# Designing a minibinder against a DUF2604 domain

The surface that the binder covers is a stretch of β-strands and their connecting loops on a DUF2604 domain-containing protein from Alphaproteobacteria. The binder is a helical protein of 93 residues. Every structure and binding effect here is a computational prediction, with no experimental measurement behind it.

Target sequence: MSDKSNHKKGDDHGDGGDKKVDLTLVVSSTEVTVKAKLEDTLLEVAEIALKKSENLGRPVADWVLRKEDGEELDLSRTVASYGFNDGDLLSLALKAGVAG

Starting binder: DEEKKQLHDDFLNYVIIKLKKKKASPKQIKEVKKIFYRMYKRTKNARSVVSSKEEAIKKLKGSPFAKEIIDAFKSAKAIMKKNKKYRYVFKEQ

The target's strands present hydrophobic V26 and L89, polar S91 and charged E31 and R66, while its loops supply S28, S29, E68, D69 and A96. Binder helix 1 lies across this surface, with further contacts from helices 2 and 4. Each mutant is built on the working design, the best so far, and its edits are kept only if predicted binding improves. Edits always refer to binder residues.

Mutant 1. Relative to the working design, I17L/I29H is predicted to bind far worse. The mutant has no reliable placement on the target. Binder I17, in helix 1, rests against target V26, L89 and S91, whereas I29 in helix 2 only grazes target E31. Leucine keeps the hydrophobicity but moves the branch point, which may spoil the fit, though the histidine could also contribute.

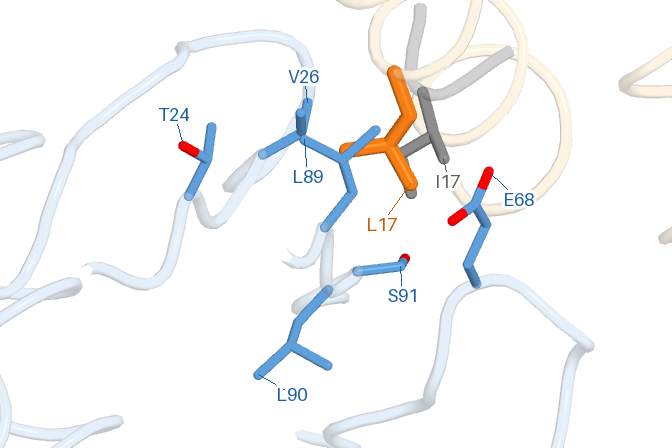
I17L beside target V26, L89 and S91, with the old side chain gray, the new one orange and target residues blue. Throughout, dashed lines are the polar contacts of just the one model drawn; the text follows the consensus of the predictions, so the two can differ.

Mutant 2. The K21V/K85H mutant is expected to associate much less readily than the working design. Its position on the target is uncertain. Binder K21 lies against target L89 and forms a salt bridge with target E68, and valine has neither the reach nor the charge for this. That seems a likelier cause than the edit at binder K85, which merely brushes target A96.

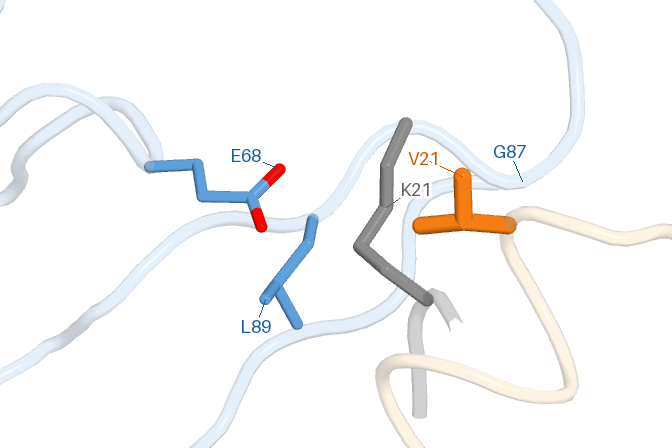
K21V with target E68 and L89.

Mutant 3. I16N/I17F is flagged for a large predicted loss of affinity. No dependable complex emerges. Both binder isoleucines normally cover target V26, with I16 also meeting target S29 and E31. Asparagine puts a polar amide against a hydrophobic patch, and phenylalanine may be too bulky beside it.

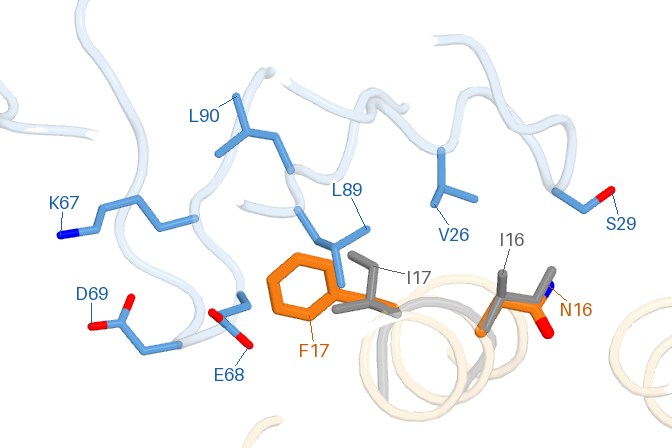
I16N and I17F laid onto the earlier design's pose, near target V26, S29 and L89.

Mutant 4. I16P/I79L is predicted to make a much looser binder. The model cannot settle on a bound arrangement. Proline lacks the backbone NH that a helix needs, so it may distort helix 1 as well as uncover target V26. The helix 4 edit also alters an interface residue, since binder I79 leans on target D69.

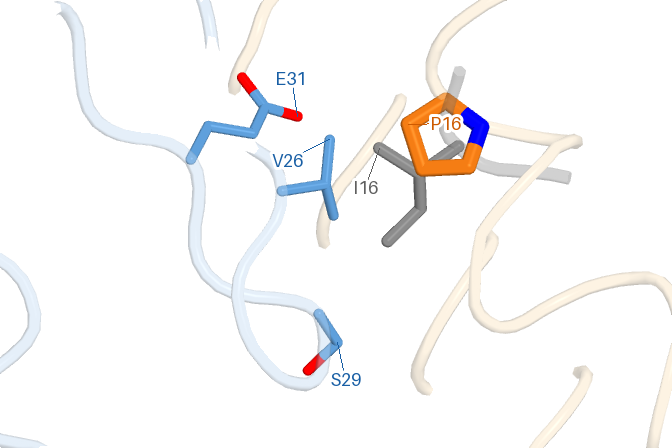
I16P laid onto the earlier design's pose, near target V26, S29 and E31.

Mutant 5. For Q6F/I17V/K20Q, predicted binding moves sharply downward. With the docking uncertain, only the old contacts can guide us. Binder Q6 touches target A96, and binder K20 forms a salt bridge with target E31. Glutamine gives up that charge, while valine at 17 offers less surface to target V26 and L89. The effects cannot be separated.

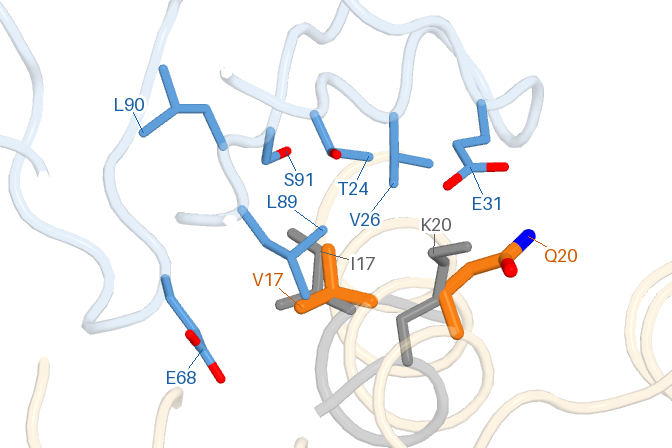
I17V and K20Q with target V26, E31 and L89.

Mutant 6. Edited by I16Q/I17L/K20Q, the binder is expected to bind far less strongly. Again it finds no trustworthy position. These helix 1 residues together cover target V26, E31 and L89, and replacing two of them with neutral amides plausibly weakens both the hydrophobic cover and the charge pairing.

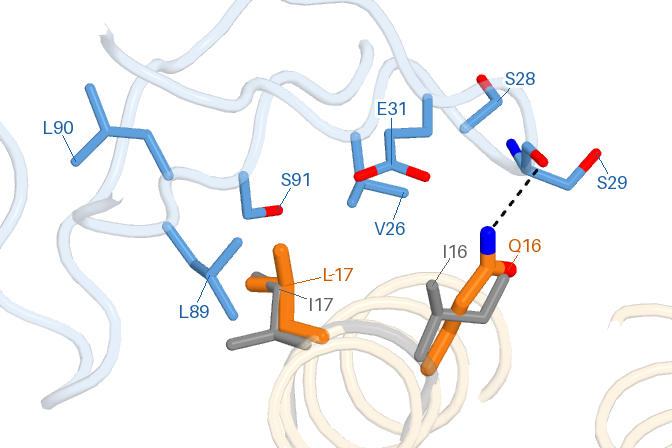
I16Q and I17L with target V26, S29 and L89.

Mutant 7. Compared with the working design, I79L/K82Y is computed to bind far worse. The bound structure is unresolved. Both edits lie in helix 4, where I79 contacts target D69 and K82 just reaches it. Tyrosine removes a positive charge beside an acidic loop, and leucine reshapes the contact, so either could matter even with helix 1 unedited.

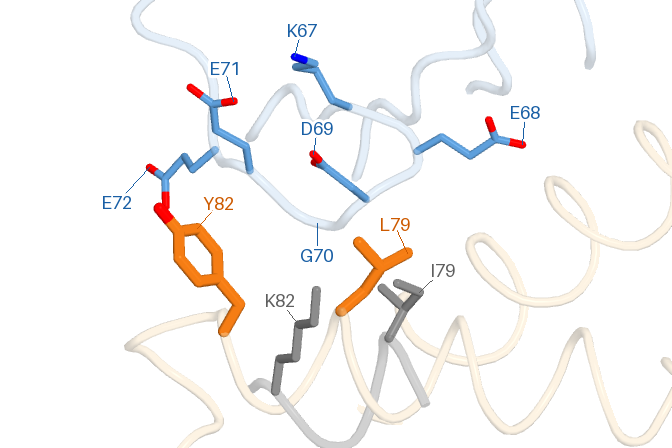
I79L and K82Y with target E68, D69 and G70.

Mutant 8. The N13F/Y14Q/I16Q mutant is predicted to associate far less readily. It has no well-defined binding mode. Binder N13 hydrogen-bonds to the backbone of target V26, S28, S29 and L92, and to target S91, which a phenylalanine side chain cannot do. Buried polar groups left without partners are costly. The mutant also loses binder Y14, which bonds to the target K67 backbone, and I16.

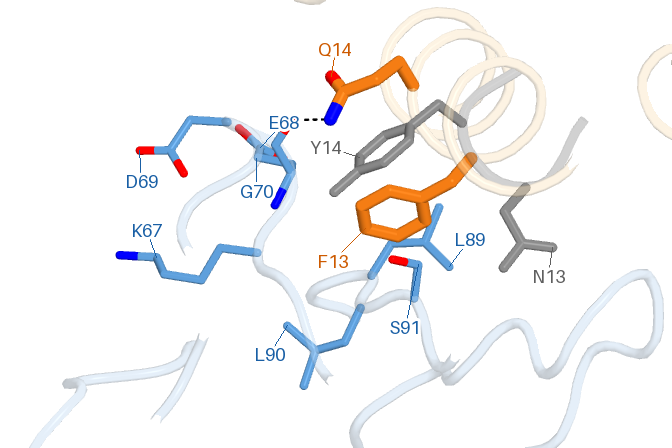
N13F and Y14Q with target K67, E68 and S91.

Mutant 9. I17V/K21W/K33S carries a warning of a large affinity loss in the prediction. No credible docking is found. Besides shortening residue 17, it removes the salt bridge from binder K21 to target E68. Serine is also probably too short to replace K33, which reaches from helix 2 to the backbone of target S29.

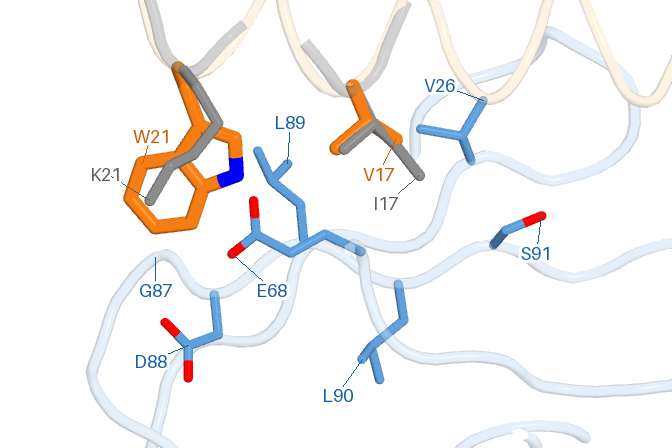
I17V and K21W laid onto the earlier design's pose, near target V26, E68 and L89.

Mutant 10. D10E/I17V is expected to give a far looser binder. Even these conservative edits leave the complex ill defined. Binder D10 has only glancing contact with target R66 and A93, so suspicion falls on the methyl group lost at central position 17. The starting sequence is still the working design.

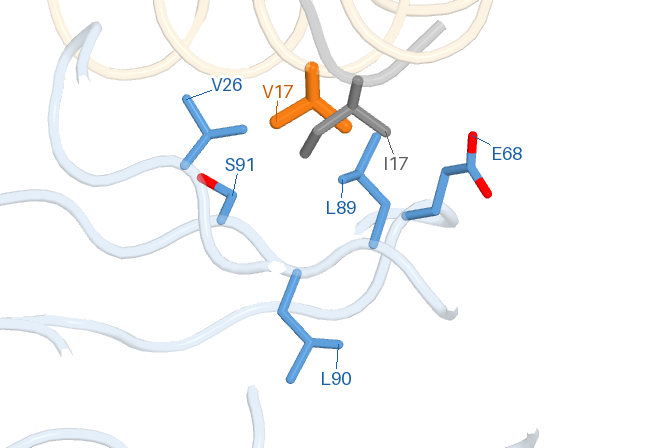
I17V with target V26, L89 and S91.

Mutant 11. For I79V/Y86F, the predicted direction of binding is upward. Binder V79 rests on target D69 as isoleucine did, and residue 86 in helix 5 has no lasting target contact before or after. Valine preserves the β-branching that leucine lacks, which may suit this spot, but the contacts do not explain the gain. This becomes the working design.

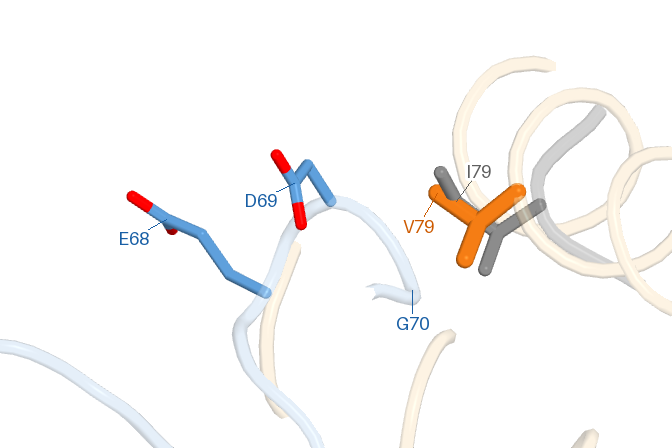
I79V with target E68, D69 and G70.

Mutant 12. With K5R/I16K/Y37L, the binder is predicted to bind much less strongly. Its placement becomes unreliable. Lysine at 16 brings a charge to target V26, and leucine cannot make the hydrogen bond from binder Y37 to target S29. Binder K5 has no steady contact to lose, so the other edits are the stronger suspects.

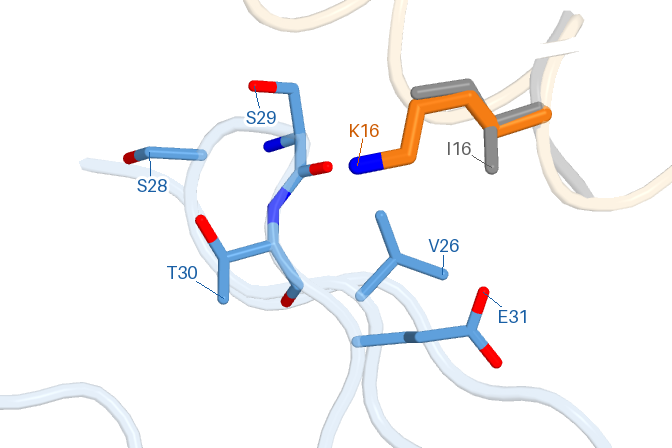
I16K laid onto the earlier design's pose, near target V26, S29 and E31.

Mutant 13. Against the working design, E2I/D10F is predicted to bind far worse. Binder residue 2 trades contact with target A99 for a faint touch on G100, and F10 only skims target R66. Binder D9 and F86 gain contacts with target S28 and A96, respectively, but binder K82 loses the hydrogen bond it now makes to the target D69 backbone. Hydrophobic side chains seem poor substitutes for these acidic ones.

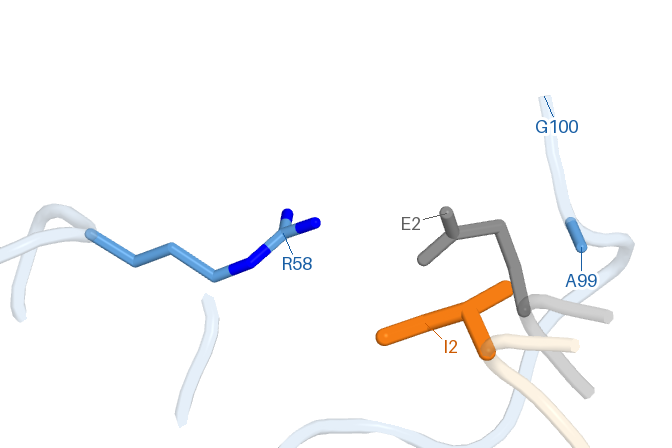
E2I with target R58, A99 and G100, the old binder laid onto the new pose.

Mutant 14. The K5W/Y14D/K82A mutant is expected to associate much less readily. Binder W5 finds no steady partner. Residue 14 loses its hold on target K67 and S91 and puts a negative charge near target E68, where repulsion is likely. Alanine at 82 drops the bond to target D69. New contacts from binder D9 to target S28 and A93 apparently do not compensate.

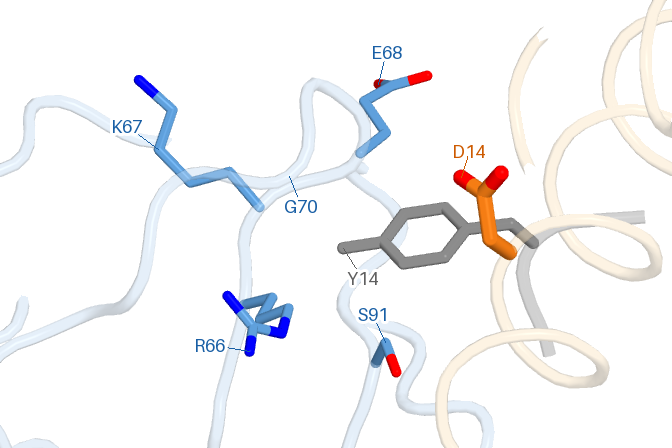
Y14D with target K67, E68 and S91.

Mutant 15. D10E/K82R registers as making little difference to predicted affinity. The longer binder E10 forms a salt bridge with target R66, and R82 retains the bond to the target D69 backbone. A new salt bridge need not pay, since pairing charges costs hydration. The tolerance of E10 also points toward I17V as the problem in mutant 10. Neither edit is kept here.

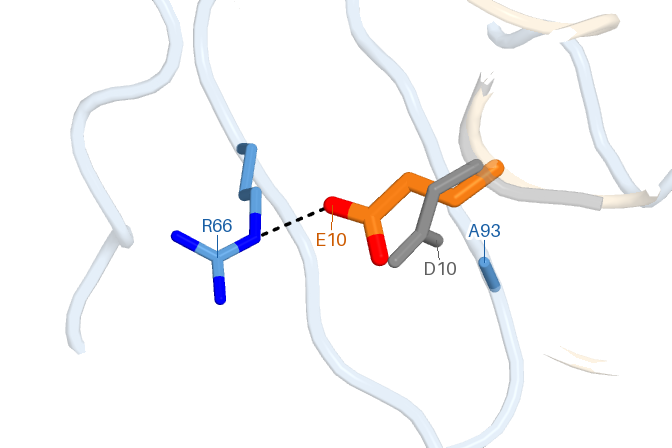
D10E with target R66 and A93.

Mutant 16. D10E/M39E/A78K is predicted to make a tighter binder than the working design. Binder E10 again pairs with target R66, and binder E2 gains contact with target A96 and a hydrogen bond to the G97 backbone. Residues 39 and 78, in helices 2 and 4, make no steady target contact. Given mutant 15, the salt bridge cannot take sole credit. All three edits are carried forward.

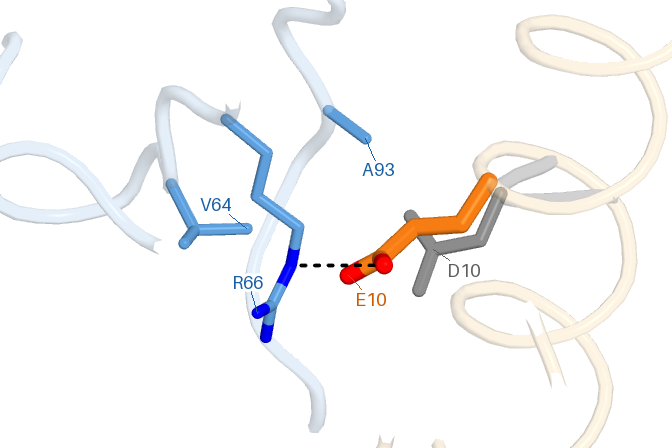
D10E with target V64, R66 and A93.

Mutant 17. For Y14F/S75I, modelled binding falls steeply. Binder F14 gives up the bond to target K67 and lies against target R66, E68, G70 and S91, while I75 newly presses on target D69. Binder K82 loses its bond to that residue, and binder E2 leaves target A96 and G97 for R58. The isoleucine may crowd the acidic loop, although the missing hydroxyl at 14 could also matter.

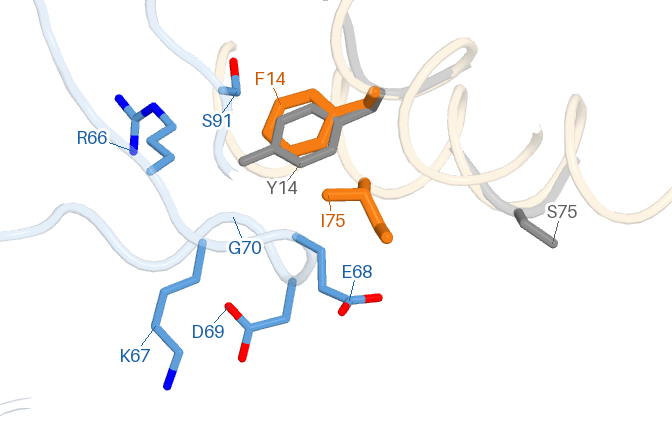
Y14F and S75I with target R66, E68, D69 and S91.

Mutant 18. Given E2Q/K41L/A72G, the binder is expected to hold the target far less strongly. Binder Q2 loses the bond to target G97 and only brushes the nearby residues. Despite new contacts from binder Q6 and D9, binder N13, I17 and K82 let go of target S28, S91 and D69, respectively. Positions 41 and 72 make no steady target contact, but glycine may destabilize helix 4.

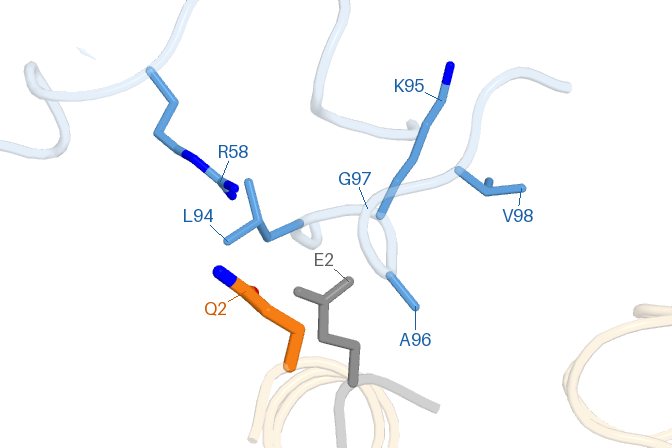
E2Q with target R58, A96 and G97.

Mutant 19. Relative to the working design, Y14F/K20L/V89A is predicted to bind better. Binder F14 has the same partners as in mutant 17, which suggests that S75I was the liability there. Binder L20 gives up the salt bridge to target E31 but stays against E31 and L89, plausibly extending the hydrophobic cover. Binder A89 has no steady contact. Binder E10 and I17 add contact with target R66 and L90, respectively, while N13 loses its bond to target S28. The edits are kept as a set.

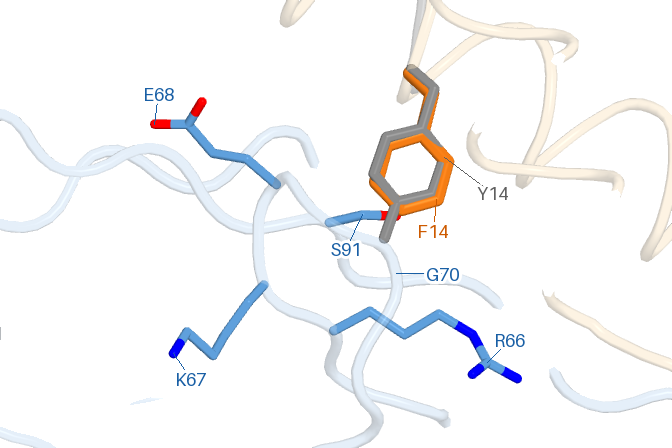
Y14F with target R66, E68, G70 and S91.

Mutant 19 is the best design overall. It carries D10E/Y14F/K20L/M39E/A78K/I79V/Y86F/V89A, has a confidently modelled interface and is predicted to bind far better than the start.

Final binder: DEEKKQLHDEFLNFVIIKLLKKKASPKQIKEVKKIFYREYKRTKNARSVVSSKEEAIKKLKGSPFAKEIIDAFKSAKKVMKKNKKFRYAFKEQ

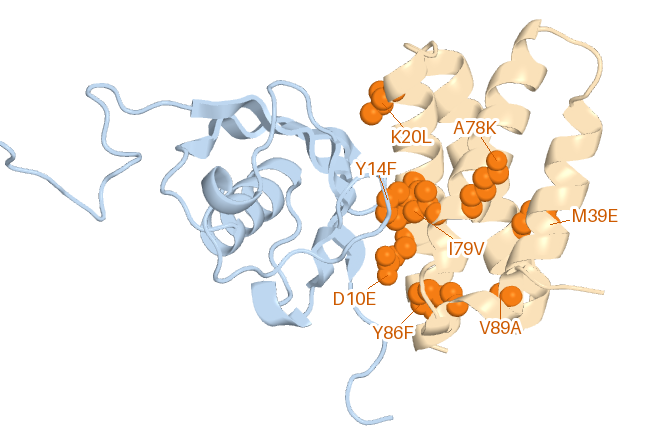
The whole final complex, with the target pale blue, the binder pale orange and side chains that differ from the start as orange spheres.

What does this target want? The predictions favor a helix with a polar anchor beside a hydrophobic patch. Binder N13 supplies the anchor, bonding to target S91 and the backbone of V26, S29 and L92. Isoleucines at 16 and 17 cover target V26, with I17 and L20 extending over target L89. An aromatic ring at 14 suits the surface around target R66, E68 and S91, and its hydroxyl appears dispensable.

At the rim, the predictions favor glutamate at binder 10 for target R66 and lysine at 21 for target E68. Binder E2, Q6, K33 and K82 reach the backbone of target G97, A96, S29 and D69, respectively, and arginine also appears acceptable at 82.

The models argue against polar residues or proline at binder 16, even conservative replacements at 17, an acid at 14, and leucine at 79 or isoleucine at 75 beside target D69. Every mutant combines several edits, so these preferences for individual positions remain inferences.